The target was a bacterial addiction module toxin of the RelE/StbE family.

Target sequence: MGFSIRIKQSAAKALAGIDKKDRLRLVSAIDELAENPYRGSALKGDLTGLRRIRVGNYRVVYEIREGELIVLVVRIAHRREVYRR

Starting nanobody, numbered sequentially along the chain: QLQLVESGGGLVQAGGSMRLSCAASGSDDFGYAGWHRQAPGKQRELVAAILDDVTRYDDSVKGRFTISRDNTKNTVYLQMNSLKVEDTAVYYCARLQKRGGGWVTYWGQGTQVTVSS

This is the structural model for those sequences.
């Protein structure tokens, strides 16, 4: 049984600004979370409840909504920008 | 809601060829399509993906499989040549559609590919 993948609007905007080769890698990696959403690292502190995977120089931050069987991607950023607003 | 119908699977002898199709019942919004497969006892894995004119393949299928898109038919294809027994799996296509405040991945029902020796 797999999770549904949803990409939040702000993350989708970030993704649209990334070059096609990296965008393709990112979308493919995100879709693979449907089978095993727990493979990402759990985040701590103010980001508790979120998880992260690495895709090349990018980081994908997501939430698992287990009761709804949804993986919600909340942020996609270059590794040097993932913690800036 | 985007509905996807995979077709083209079945039984084929090793060394043979097969073409999978993924037709959509509406416009996908991102220009992305991916083919994934799940063999018995294994996790679903990416096989090939396309975004506009850019493609990506798993190393195990490079040179044997080709992903392509026909926008006039809103259909994505996976041409599989030189098939091996280890290619046996259920193949799923994935496509994106804009929904509400973001994007959602939709999957087809899967089509079985069985490669016999």

All structures and binding effects described here were computed, and none was measured.

D52->W, V54->W and V104->Y on the binder: predicted binding fell sharply against the starting design, the first template. D52 had formed a salt bridge with target K20, whereas W52 found no steady partner. W54 left target K20 and L24 for K21, and Y104 lay against target R6 as the valine had. Losing both a charge pair and a hydrophobic contact probably hurt.

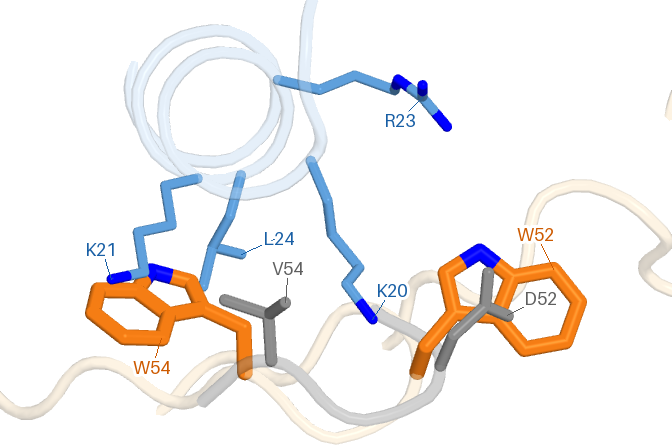
V54->W and D52->W near target K20, K21 and L24, with old side chains gray, new ones orange and target residues blue. These views use one predicted model apiece and draw its polar contacts as dashes; only those that persist from model to model count as bonds in the text.

Checked in silico, A49->D, R56->D and G101->R looked like a major downgrade. In the template, A49 and R56 rested against target L24, and G101 made a backbone hydrogen bond with target Q9. The mutant could not be placed reliably. Any relief of the repulsion between R56 and target R25 may have been outweighed by putting acids beside a leucine.

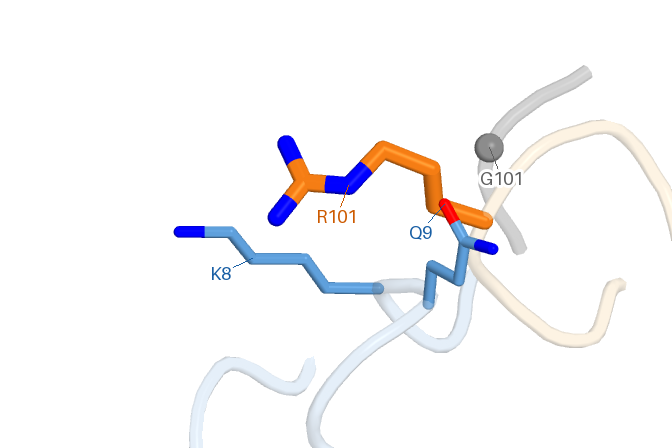
G101->R overlaid on the template's pose, near target K8 and Q9.

The mutant with Y32->V, A49->W and V54->E behaved as a badly compromised binder in the prediction. The original residues all touched target L24, and Y32 also reached target V27 and S28. No dependable pose emerged, perhaps because the swaps reshaped the surface around L24 too drastically.

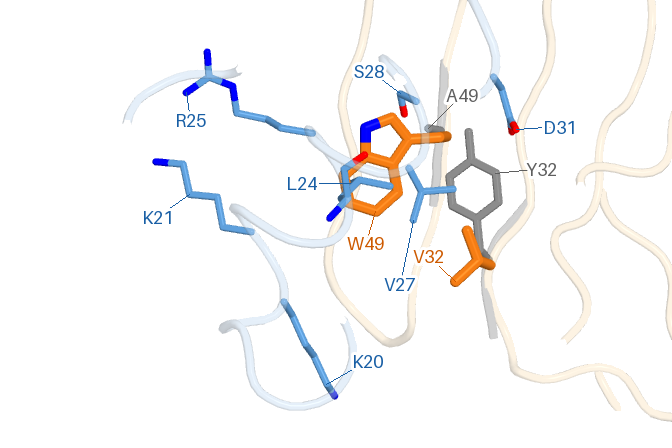
Y32->V and A49->W overlaid on the template's pose, near target L24, V27 and S28.

L51->I, W103->Y and T105->I on the binder: predicted binding rose, and this mutant became the template. I51 kept the leucine's contacts. Y103 retained the backbone hydrogen bond to target I7 and the contact with A12, though it stopped packing against I7. I105 gave up threonine's hydrogen bond to target D31 but added packing against target I5, while binder Y32 switched its hydrogen bond from target S28 to D31. A hydrophobic partner plausibly suited I5, although no swap was tested alone.

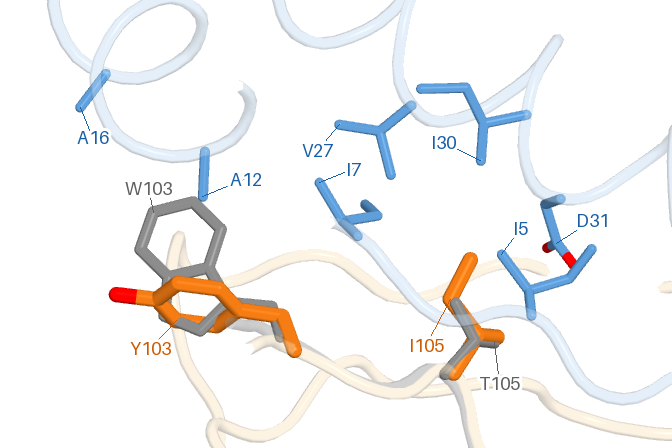
W103->Y and T105->I beside target I5, I7, A12 and D31.

Checked computationally, D53->Q, T55->F and A94->K looked like a severe downgrade. D53 had been salt-bridged to target K20, while T55 and A94 only grazed target L24 and D31, respectively. The mutant's placement was uncertain. Neutral glutamine could not supply the charge pair, and the larger residues may have fitted poorly.

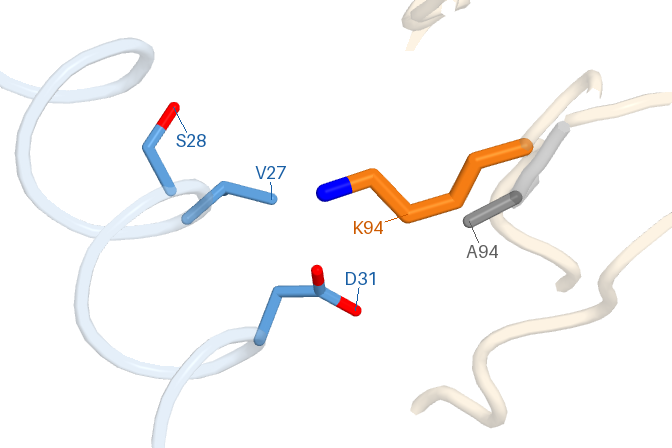
A94->K near target V27, S28 and D31.

The mutant with D52->M and Y103->Q was modelled as a much poorer binder than the template, with no trustworthy pose. Methionine removed a charge facing target K20, and glutamine removed the ring beside target A12. Either could have mattered; the backbone bond to target I7 did not in principle require tyrosine.

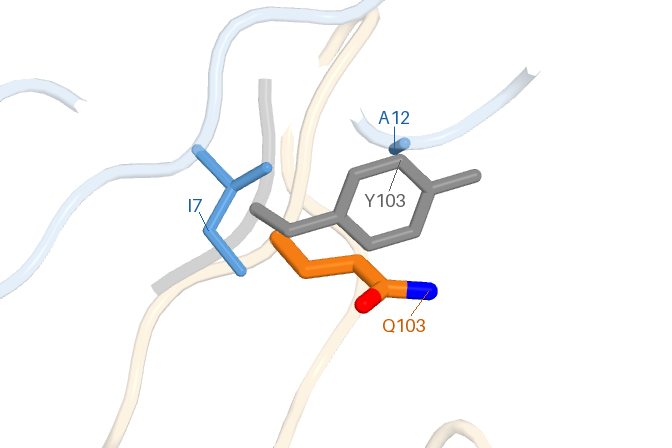
Y103->Q overlaid on the template's pose, beside target I7 and A12.

A49->I and G102->F on the binder: predicted binding dropped far below the template's. A49 had only brushed target L24 and S28, and G102 target I7 and Q9. The complex could not be modelled reliably, so the cause stayed unclear, but light contact need not have meant room for a large hydrophobic group.

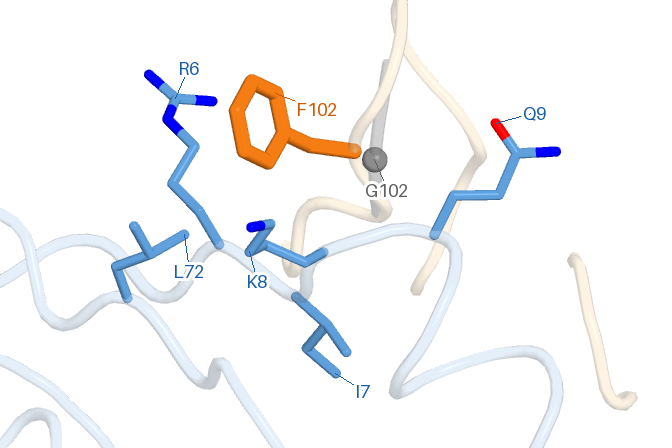
G102->F near target R6, I7, K8 and Q9.

Checked in silico, R56->F, A94->R and L96->F looked like a large downgrade. R94 gained a salt bridge with target D31, and F96 settled against target I7 and V27. However, F56 lost the arginine's packing against target L24 and R25, and binder Y32, Q43 and L46 lost theirs against target D31, E35 and S28, respectively. The local gains apparently came at the expense of the wider fit.

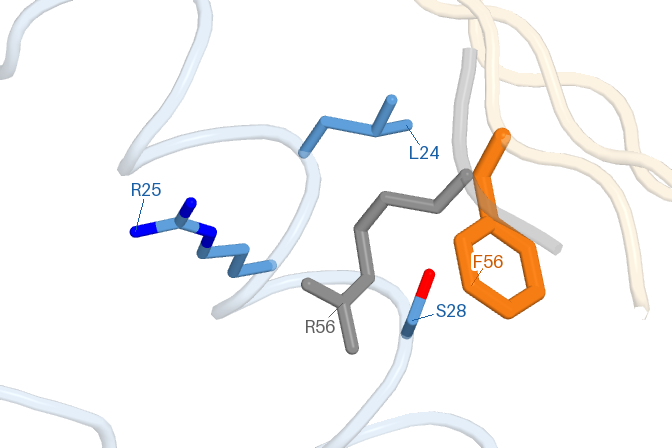
R56->F near target L24, R25 and S28.

The mutant with Y32->N, V54->Y and I105->F behaved as a heavily compromised binder in the model, and no reliable arrangement was found. Y32 had spanned target L24, V27, S28 and D31, a stretch asparagine was probably too small to cover. V54 had met target K20, K21 and L24, and I105 target I5 and D31; the effects of their new rings could not be separated.

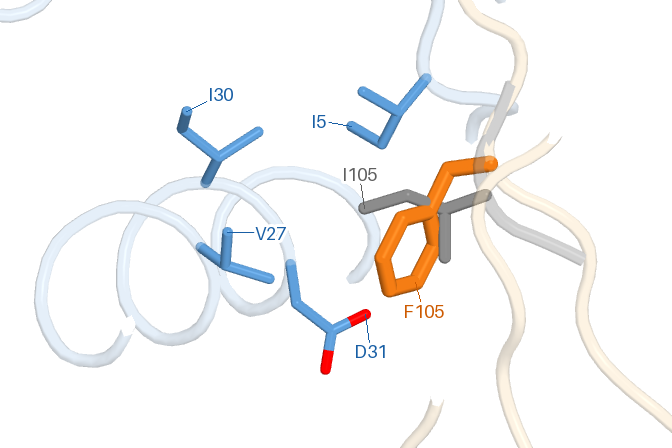
I105->F near target I5, V27, I30 and D31.

T55->S and I105->V on the binder: computed binding was far down on the template. Position 55 still only skimmed target L24. V105 stayed against target I5 but lost the backbone hydrogen bond to it and the contact with target D31. Binder Q43 and I51 also slipped off target E35 and K20, respectively. Isoleucine's extra carbon may have helped seat the paired strands.

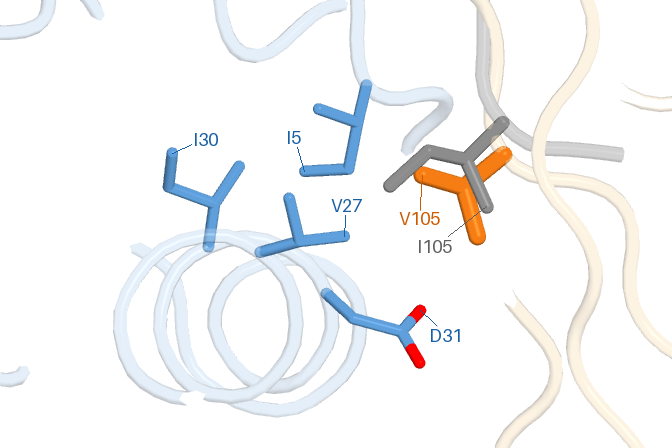
I105->V beside target I5 and D31.

Checked by computation, F30->Y, A49->L and L96->F looked like a steep downgrade. In this template F30 had no steady partner, A49 grazed target L24 and S28, and L96 grazed target I7. The mutant's pose was unresolved, and the contacts offered no explanation, although every swap added bulk.

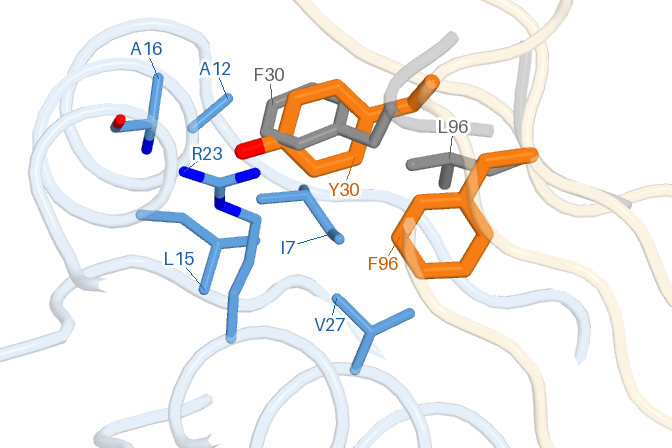
F30->Y and L96->F overlaid on the template's pose, near target I7, L15, R23 and V27.

The mutant with V54->F and A94->F was predicted to be a far weaker binder, and it could not be positioned with confidence. V54 had sat against target K20, K21 and L24, with A94 at the edge of target D31. Like lysine and arginine before it, phenylalanine may have been too large for position 94.

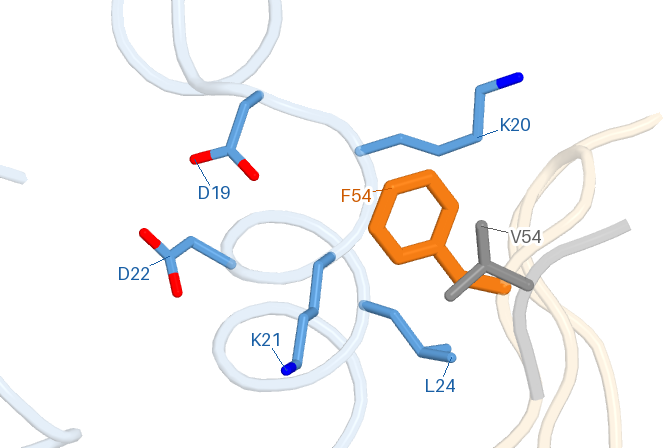
V54->F overlaid on the template's pose, near target K20, K21 and L24.

F30->D, A49->L and G101->T on the binder: expected binding fell steeply. F30 had lacked a steady contact, A49 lightly touched target L24 and S28, and G101 lightly touched target Q9. With no credible pose the cause remained open, though enlarging A49 had again accompanied a large loss.

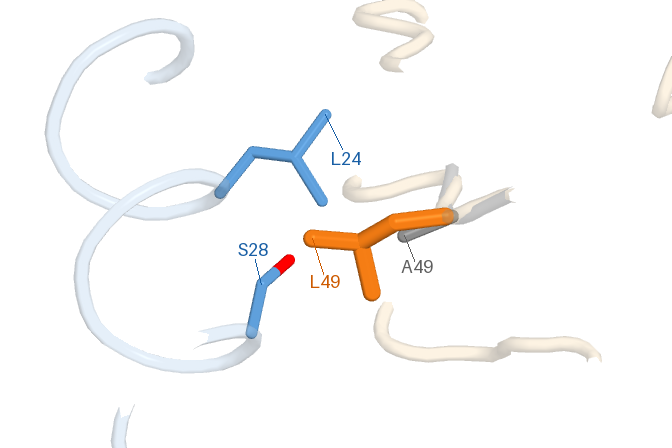
A49->L overlaid on the template's pose, beside target L24 and S28.

Checked in silico, G101->D and G102->D looked like an upgrade, and both swaps entered the template. D101 only brushed target Q9, as glycine had. D102 went from glycine's glancing contact to packing against target R6 and I7, with a salt bridge to R6. That charge pair was the likelier source of the gain, even though binder R99 now lay close to the same arginine.

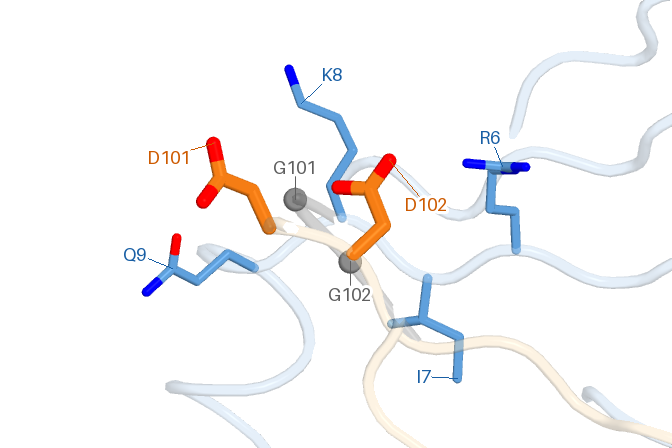
G102->D and G101->D beside target R6, I7, K8 and Q9.

The mutant with F30->L, Y32->D and D52->S behaved as a severely compromised binder in the prediction, without a dependable pose. In the new template F30 lay against target A12, L15, A16 and R23, Y32 hydrogen-bonded to target D31, and D52 paired with target K20. The swaps removed rings and a complementary charge, and D32 may have repelled target D31.

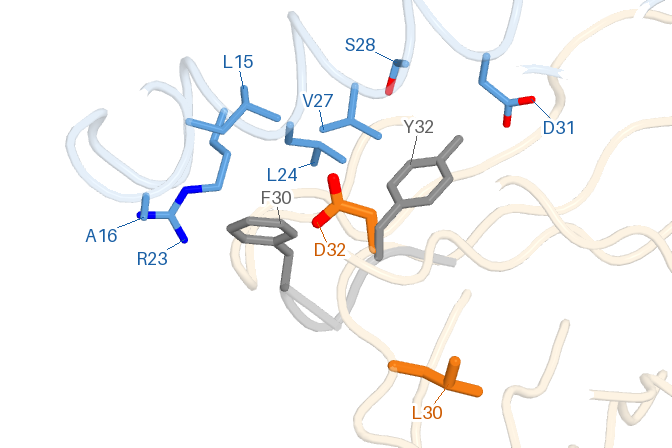
Y32->D and F30->L overlaid on the template's pose, near target L15, R23, V27 and D31.

V54->Y and D101->A on the binder: predicted binding was about flat, so the template stayed. Y54 kept target K20 and traded L24 for K21, while A101 grazed target Q9 as the aspartate had. Unless the effects cancelled, position 54 could accept a ring and position 101 did not need its charge.

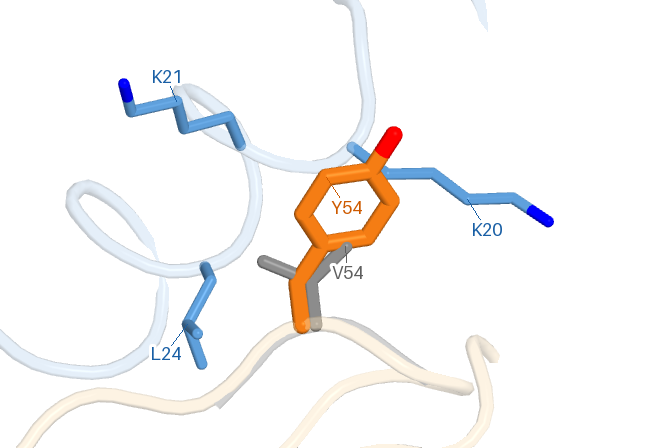
V54->Y beside target K20, K21 and L24.

Checked computationally, V54->A, R99->D and D101->S looked like an upgrade, and the mutant became the template. D99 replaced a like-charge encounter with target R6 by a salt bridge, and S101 made fuller contact with target Q9. A54 kept target K20 but lost L24, and binder D52 lost its salt bridge to K20. The charge reversal seemed the likeliest benefit, though it was not isolated.

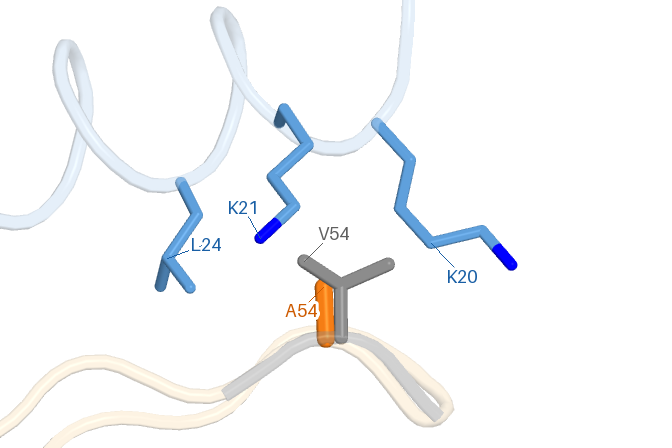
V54->A beside target K20, K21 and L24.

The mutant with D53->E and S101->R was modelled as roughly equivalent to the template and was not carried forward. E53 preserved the salt bridge to target K20, and R101 the contact with target Q9. Binder D52 regained its bridge to K20, and binder R44 and I51 added packing, without clear benefit.

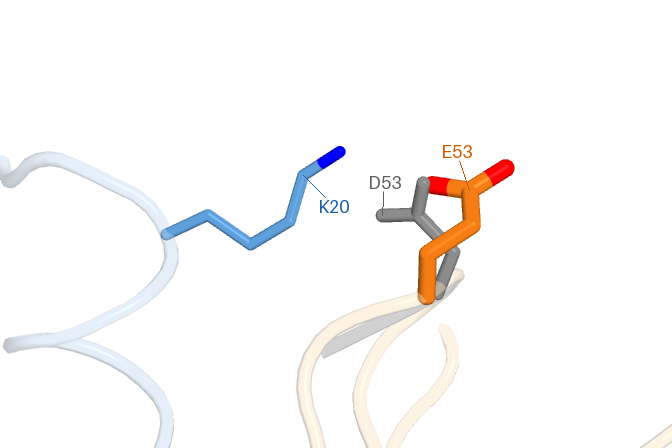
D53->E beside target K20.

The best design overall carried L51->I, V54->A, R99->D, G101->S, G102->D, W103->Y and T105->I. It was predicted to bind far better than the start, with a confidently modelled interface.

Final sequence: QLQLVESGGGLVQAGGSMRLSCAASGSDDFGYAGWHRQAPGKQRELVAAIIDDATRYDDSVKGRFTISRDNTKNTVYLQMNSLKVEDTAVYYCARLQKDGSDYVIYWGQGTQVTVSS

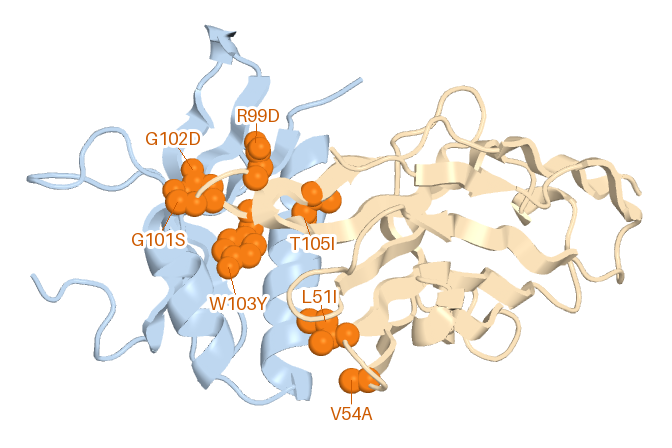
The final complex, with the target pale blue, the binder pale orange and side chains that differ from the start as orange spheres.

Along the target's strand, the predictions favored a CDR3 that paired backbone to backbone, with Y103 bonded to target I7 and I105 to target I5. Isoleucine seemed to suit position 105 better than valine or phenylalanine. Acids at binder positions 99 and 102 complemented target R6, which binder V104 also touched.

Along the helix, they favored keeping binder Y32, whose ring covered target L24 and V27 while it hydrogen-bonded to D31. Hydrophobic F30 and I51 lay against target L15 and L24, respectively, and framework L46 against target S28 and E32. Acids at binder positions 52 and 53 faced target K20, with either aspartate or glutamate serving at 53. Positions 54 and 101 tolerated varied side chains.

The predictions argued against enlarging binder A49 or A94, removing the ring at 32 or 103, neutralizing 52 or 53, or replacing R56 despite its closeness to target R25. Each warning came from combined swaps, so the blame on any single position remained an inference.